The target was a phage head-tail adapter protein: MIAGRMKYKLALLMPSTIENDFGEAKTTYEQTRIVNAERVKNNGRRSEEVGEHFPDYNAEFNIRDAHPVDENWRVQQLGGHLYTVTNIIPNIDKGMKTLICERVNE

The starting binder was a nanobody, numbered sequentially along its chain: EVQLVESGGGVVQPGGSLRLSCAASGFTFSTSIMYWYRQAAGIERELIATILSNGLTWYVDSVKGRFTISRDNSENTMYLQMNSLRAEDTGLYYCARNDGGPGGNLYWGQGTLVTVSS

Co-folded model of the target and the binder:
């Protein structure tokens, strides 16, 4: 994780739920900050290389642990895909955390 | 029909300045994340600046301190002020936005040419 580790940029999108005049809940997303990220890669080692998978539907991003983000936030890769954060795995020893993300299909 | 139209390119001497404009239509500009890219001959397009709807910005290191991205939401226009231009800044400059779809595609303008030469 040393060379080229933080070459991706993500806009962190905070959810806010607003009820409209008809009582329907609507989630909006506030653009809060841009953070550096490393996308987790398989370095040519895969346990299921012959299996079907969709590499663009899921992404894992390592970011500094100090950045505020939580489950159900969205992240916009600058110039790329939009994702929902489904889980966060801390790495306290390195001051990092991993965002487990699924691509938004709208 | 999203449209992005760049303007303001031209020929300038090293150390000079230019201001690029990107006129946008066909989408809600005020809530969109907007990008500037550039492309020199024989090189892939490079993301050089980004501006969020709240005005927060990001710049690639090679332009930081020299270029300033800004937006005017009332005019649906994004700008790139380029100061202290260098020969390596020569290229075709594009504004862009994400298409909002699942593929993560970008809508691009046609570009405006910036030439920095003595």
């Amino acid at each position: 994780m040393i060379a080229g580790r933080m070459k991706y940029k993500l806009a962190l999108l905070m959810p806010s739920t607003i009820e409209n005049d008809f009582g329907e809940a609507k989630t909006t997303y506030e653009q809060t900050r841009i953070v550096n990220a490393e996308r987790v890669k398989n370095n040519g080692r895969r346990s299921e290389e012959v299996g079907e998978h969709f590499p663009d539907y899921n992404a894992e991003f390592n970011i500094r642990d100090a950045h505020p983000v939580d489950e159900n936030w969205r992240v916009q890769q600058l110039g790329g895909h939009l994702y929902t954060v489904t889980n966060i795995i801390p790495n306290i020893d390195k001051g990092m955390k991993t965002l487990i993300c699924e691509r938004v299909n709208e | 029909e999203v449209q992005l139209v760049e303007s303001g390119g031209g020929v300038v001497q090293p150390g000079g300045s230019l201001r690029l404009s990107c006129a946008a239509s066909g989408f809600t500009f005020s809530t969109s994340i907007m990008y500037w890219y550039r492309q020199a001959a024989g090189i892939e397009r490079e993301l050089i600046a980004t501006i969020l709807s709240n005005g927060l910005t990001w710049y690639v290191d090679s332009v930081k301190g020299r270029f300033t991205i800004s937006r005017d939401n009332s005019e649906n226009t994004m700008y790139l002020q380029m100061n202290s231009l260098r020969a390596e800044d020569t290229g075709l400059y594009y504004c862009a936005r994400n298409d909002g779809g699942p593929g993560g595609n970008l809508y691009w303008g046609q570009g405006t040419l910036v030439t920095v030469s003595s």

All structures and effects on binding described here came from computational prediction rather than laboratory measurement.

The first mutant, I33T+Y35F+L52E, was predicted to disfavor complex formation strongly. In the starting binder, I33 lay against target Q31 and Q76, and L52 against target Q31, R33 and I34. Binder Y35 rested on target L78 and G79 and hydrogen-bonded to the latter's backbone. The substitutions removed a hydroxyl and made two aliphatic side chains polar, any of which might explain why no reliable bound structure emerged. The starting design remained the running best.

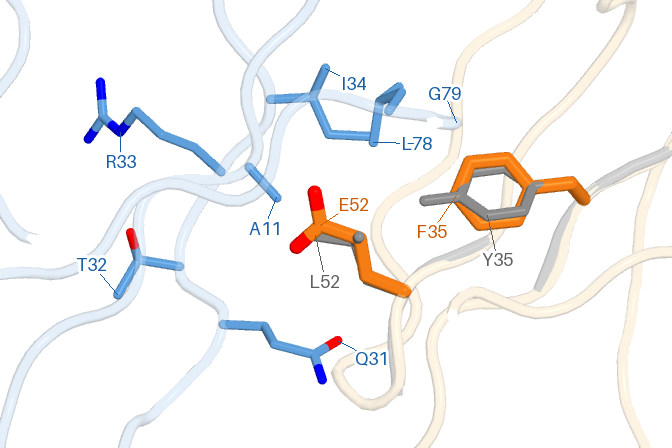
Y35F and L52E laid onto the earlier pose near target Q31, R33, I34, L78 and G79, with old side chains gray, new ones orange and target residues blue. Only one of the repeated predictions is pictured each time, with dashes for its possible hydrogen bonds; the discussion ignores those that don't recur across predictions.

When it came to S53Y+G104Q, predicted binding got far worse. Binder S53 had hydrogen-bonded to target Q31 through both backbone and side chain, while binder G104 only grazed target G79, G80 and H81. The mutant could not be placed with confidence. Tyrosine keeps a hydroxyl, but probably held it too far out to reproduce serine's short-range bond.

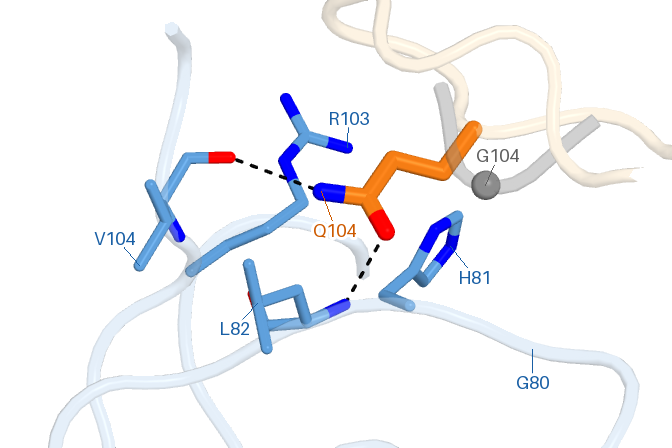
G104Q beside target G80, H81 and L82.

The computed effect of N54S+G103S+L106I on binding, judged against the running best, was a large reduction. Binder N54 had bonded to the backbone of target Q31, the backbone of binder G103 had bonded to target H81, and binder L106 had covered target G79. Although chemically modest, the substitutions together left no dependable pose, and their individual costs could not be separated.

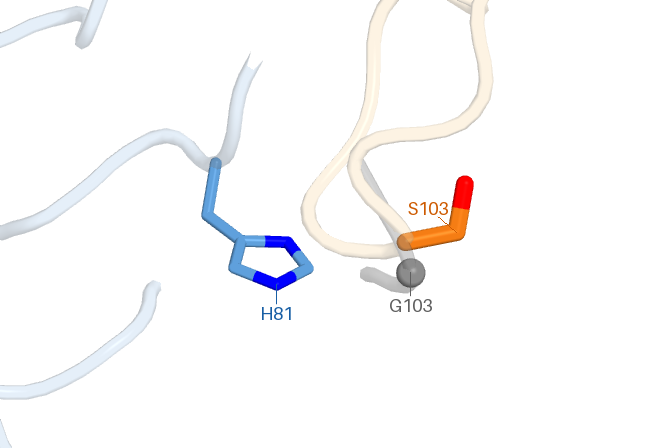
G103S beside target H81.

Modeling suggested that, upon T31V+Y35N+N98Y, the binder lost much of its affinity, and its placement became uncertain. Binder T31 had engaged target Q31 through its backbone, which valine could in principle also do. Likelier liabilities were the removal of the ring over target L78 and G79, and the exchange of an amide bonded to the target G80 backbone for a bulky aromatic group.

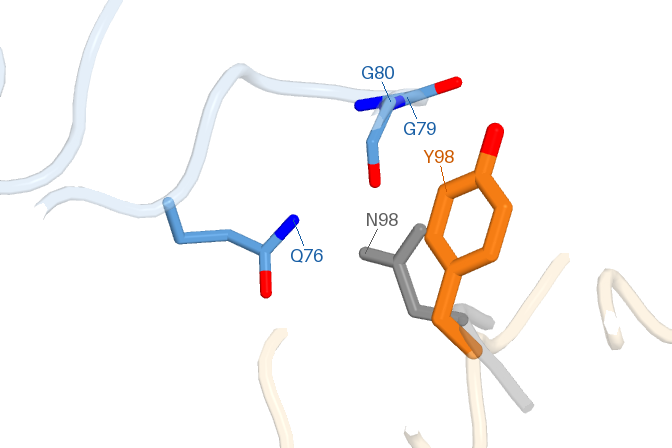
N98Y laid onto the earlier pose near target Q76, G79 and G80.

For the T50M+S53L+W58E mutant, predicted binding deteriorated sharply, with no convincing complex. Binder T50 had met target L78, and binder W58 had spread over target K9 and I34. Glutamate might complement a lysine's charge, but it offers little of an indole's broad surface. Leucine at binder position 53 also lacked the hydroxyl that had engaged target Q31.

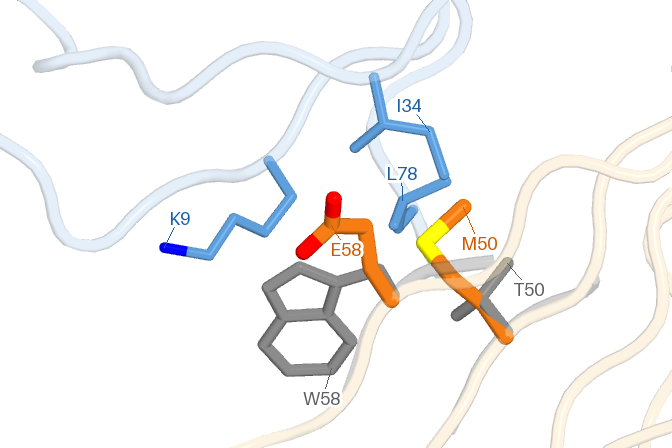
W58E and T50M laid onto the earlier pose near target K9, I34 and L78.

L56E+G101N+P102G was predicted to favor complex formation, and this mutant became the running best. Where binder L56 had only brushed the surface, E56 lay along target R33 and bonded to the target I34 backbone, putting an acidic group near a basic one. In CDR3, G102 traded proline's contact with target N105 for a main-chain hydrogen bond with the target L82 backbone, while binder N101 skimmed target V104 and E106. Binder N54 also gained a bond to the target T32 backbone. Either loop could have supplied the benefit.

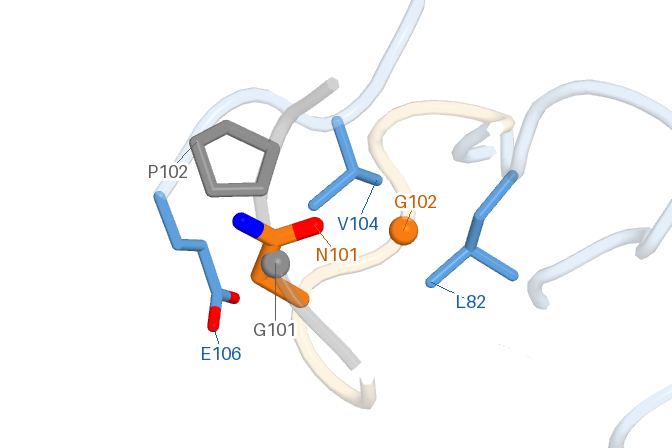
P102G and G101N near target L82, V104 and E106, with the old binder laid onto the new pose.

With S32H+I33T+S53L, modeled binding got much worse, and no pose was trustworthy. Binder S32 had scarcely reached target Q31, but binder I33 and S53 had held that glutamine by packing and hydrogen bonding, respectively. Shrinking the former and removing the latter's hydroxyl plausibly undermined both kinds of recognition at once.

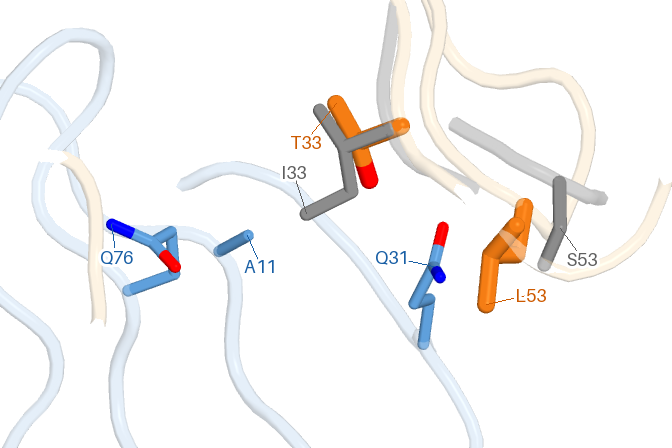
I33T and S53L laid onto the earlier pose near target A11, Q31 and Q76.

The predicted effect of W58I+G103T, relative to the running best, was a steep fall in binding. Binder W58 had spanned target K9, I34 and L78, a reach that isoleucine could hardly match despite being hydrophobic. Threonine might also have disturbed the backbone bond from binder position 103 to target H81, but without a reliable structure neither explanation could be confirmed.

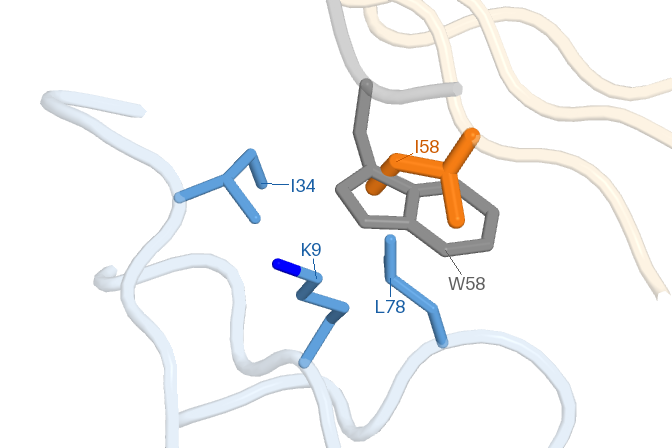
W58I beside target K9, I34 and L78.

Modeling indicated that L52F+S53T+G103L cost the binder much of its affinity and left its orientation unresolved. Each substitution added bulk at an existing contact: binder L52 on target Q31, R33 and I34, binder S53 on target Q31, and binder G103 on target H81. Conserving hydrophobicity at position 52 and a hydroxyl at 53 did not suffice, perhaps because shape also mattered.

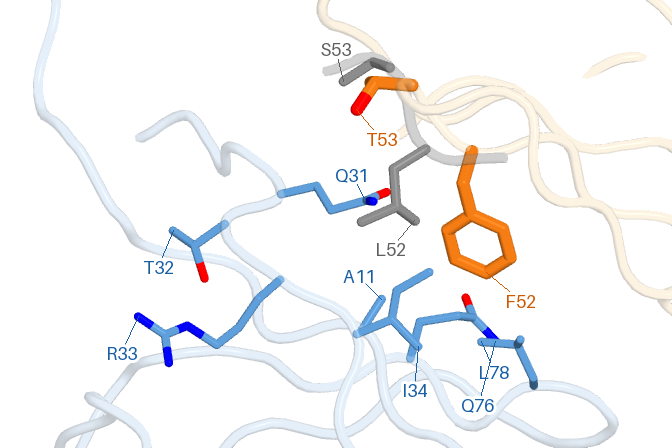
L52F and S53T near target A11, Q31, R33 and I34.

For the T31Q+L52W mutant, computed binding deteriorated severely, and no credible complex formed. Binder T31 had bonded to target Q31 through its backbone, whereas binder L52 had nestled among target Q31, R33 and I34. Crowding by the much larger tryptophan was therefore the more natural suspect, although it was not tested alone.

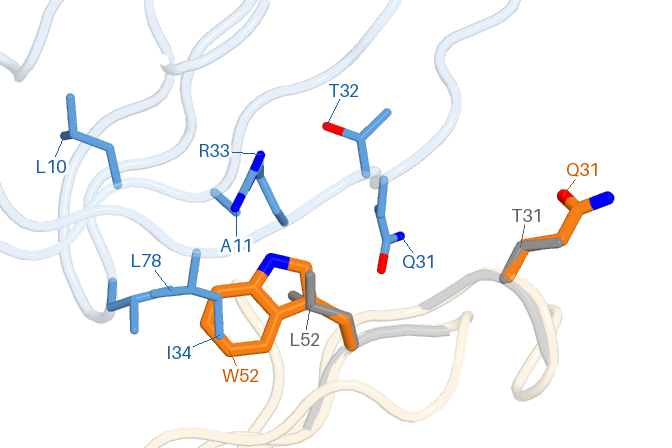
L52W and T31Q laid onto the earlier pose near target A11, Q31, R33 and I34.

T50K+S53G+W58L was expected to disfavor complex formation heavily. It put a charge where threonine had touched hydrophobic target L78, deleted the hydroxyl bonded to target Q31, and reduced the side chain covering target K9, I34 and L78. No secure pose resulted, as with every earlier mutant that replaced binder S53 or W58.

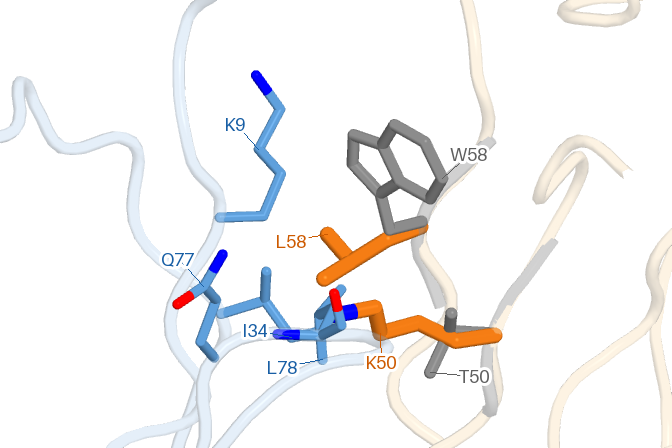
W58L and T50K laid onto the earlier pose near target K9, I34 and L78.

When it came to I33L+E56D+G102Y, predicted binding got worse. Binder L33 only grazed target Q31 and Q76, where its isomer had packed. The shorter D56 kept the charge but lost the packing on target R33 and the bond to the target I34 backbone, suggesting that reach mattered. Binder Y102 met target N105 and E106 but gave up the main-chain bond with target L82. A new backbone bond from binder G103 to target Q76 evidently did not compensate.

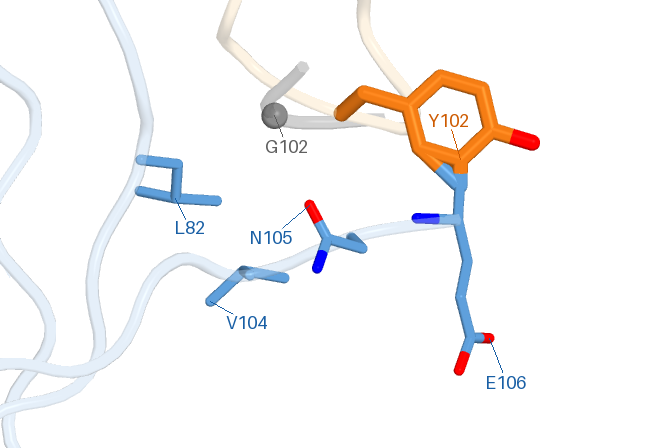
G102Y near target L82, V104, N105 and E106.

The modeled effect of I33H+G103K was a large reduction in binding, with no well-defined complex. A polar ring replaced the branched hydrocarbon against target Q31 and Q76, and a long cationic side chain appeared where glycine's backbone had bonded to target H81. Either could have spoiled the fit.

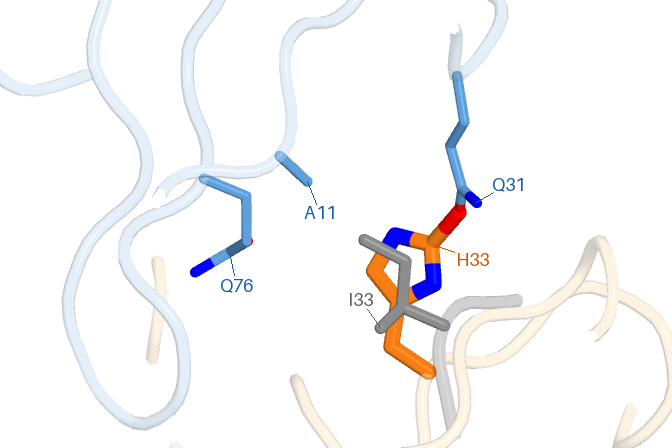
I33H beside target A11, Q31 and Q76.

Modeling suggested that, upon Y35M+T50A+N98A, the binder lost a great deal of affinity. Binder M35 kept contact with target L78 but not G79, and binder A50 hardly reached that leucine, although A98 settled against target Q76. The whole pose shifted, possibly because the smaller side chains no longer supported the earlier orientation.

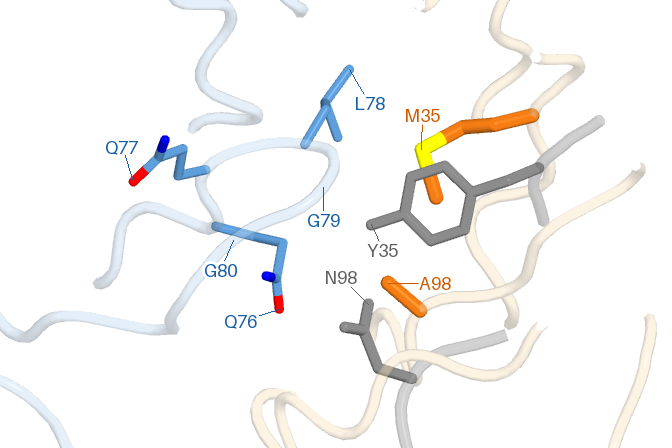
Y35M and N98A near target Q76, L78, G79 and G80.

For the T31L+G102A+G103P mutant, predicted binding persisted about unchanged, and the substitutions were not carried forward. Binder L31 preserved the backbone bond to target Q31. CDR3 lost its bonds to target L82 and H81, but P103 packed against target L82, V104, N105 and E106, and binder N101 bonded to the target Y29 backbone. The exchange appeared roughly even, and showed that glycine was not indispensable at binder position 103.

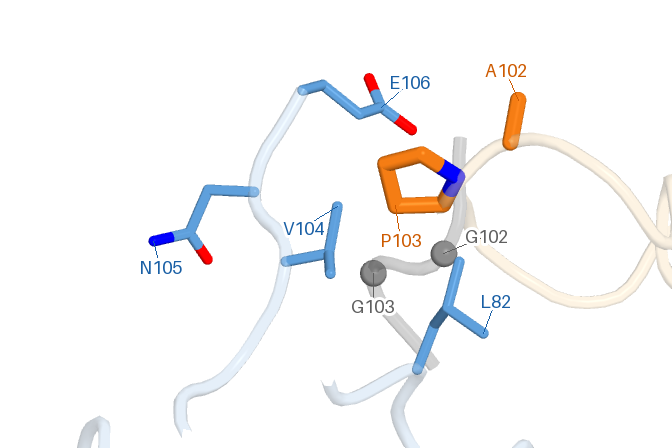
G103P and G102A near target L82, V104, N105 and E106, with the old binder laid onto the new pose.

T57W+G103N was computed to favor complex formation and became the running best. Neither residue's own contacts explained this: binder W57 only brushed target I34, as threonine had, and binder N103 lost the bond to target H81 while lightly touching target L82, V104 and N105. Elsewhere, binder N98 bonded to target Q76, the binder G100 backbone bonded to target R74, and binder N101 met target T28. A resettled CDR3 may thus have outweighed the loss of binder Y35's packing on target L78 and G79.

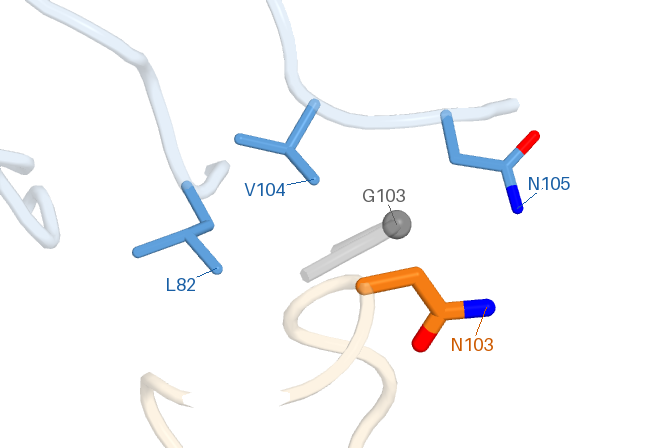
G103N near target L82, V104 and N105, with the old binder laid onto the new pose.

With S30H+S32N+G100V, predicted binding got better, giving a new running best. Binder V100 kept the backbone bond to target R74 and added packing against target L13, Y29 and Q31, a partly hydrophobic patch suited to a compact aliphatic group. A backbone bond to target Q31 passed from binder T31 to H30, while binder N32 stayed marginal. Valine offered the clearest rationale, though its contribution was not isolated.

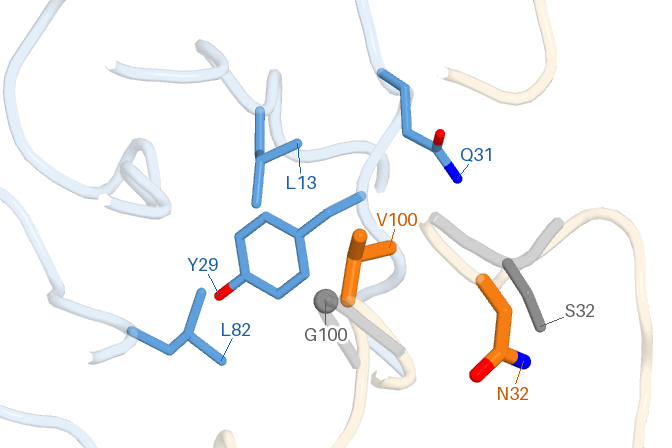
G100V and S32N near target L13, Y29, Q31 and L82.

The predicted effect of T31L+D99Y+V100F, judged against the running best, was a large reduction in binding. Binder F100 retained valine's contacts and even reached target L82, while binder L31 remained peripheral and Y99 found no steady partner. However, binder L52 lost target A11, binder W58 lost target I34, and binder N98 lost its bond to target Q76. Added bulk in CDR3 may have loosened the fit elsewhere.

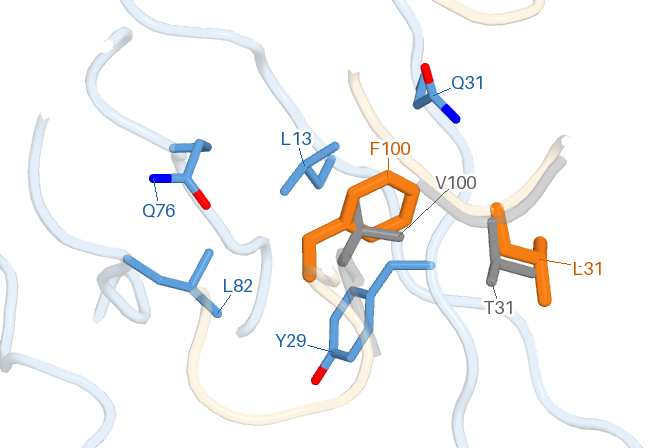
V100F and T31L near target L13, Y29, Q31 and L82.

Modeling suggested that, upon E56Q+N98L, the binder roughly retained its affinity, and the running best stood. Binder Q56 still lay along target R33 and bonded to the target T32 backbone, again suggesting that length counted for more than charge. Binder L98 exchanged a hydrogen bond for packing on target Q76 and L82, while binder Y35 took up a bond to that glutamine. These gains were apparently offset as binder L52 and W58 slipped from target A11 and I34, respectively.

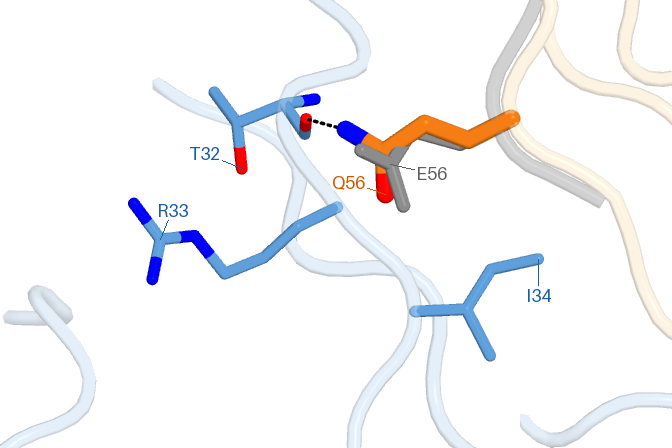
E56Q beside target T32, R33 and I34.

The best design overall carried S30H+S32N+L56E+T57W+G100V+G101N+P102G+G103N and was predicted, with a confidently modeled interface, to bind far better than the start. Its sequence was: EVQLVESGGGVVQPGGSLRLSCAASGFTFHTNIMYWYRQAAGIERELIATILSNGEWWYVDSVKGRFTISRDNSENTMYLQMNSLRAEDTGLYYCARNDVNGNGNLYWGQGTLVTVSS

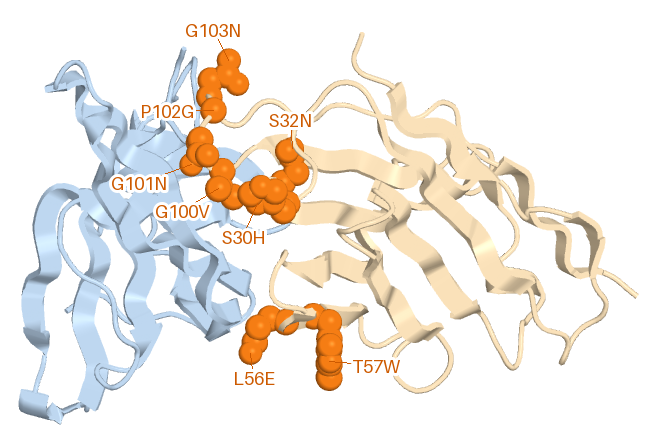
The whole final complex, with the target pale blue, the binder pale orange and side chains that differ from the start shown as orange spheres.

The predictions favored a binder that combined close packing with hydrogen bonds along the target strand from Q31 to I34. Target Q31 was central, engaged by the backbone of binder H30, the branched I33, the small hydroxyl-bearing S53 and the amide of N54. Beside these, the preferred binder had a medium aliphatic residue at 52, glutamate or glutamine at 56 to reach target R33, and a broad aromatic at 58 over target K9, I34 and L78. Binder L47 and T50 completed the packing around that leucine.

In CDR3, the predictions favored a compact hydrophobic residue at 100 against target L13 and Y29, backbone bonds from binder positions 100 and 102 to target R74, and asparagine at 101 beside target T28 and Y29. Binder position 98 accepted either an amide or leucine against target Q76, and position 103 accommodated asparagine or proline near the target's C terminus.

The predictions argued against replacing binder I33, T50, S53 or W58, putting a charge or an aromatic ring at 52, shortening 56, and crowding 99 and 100 with aromatics. Because every mutant combined substitutions, these preferences remained inferences about individual positions.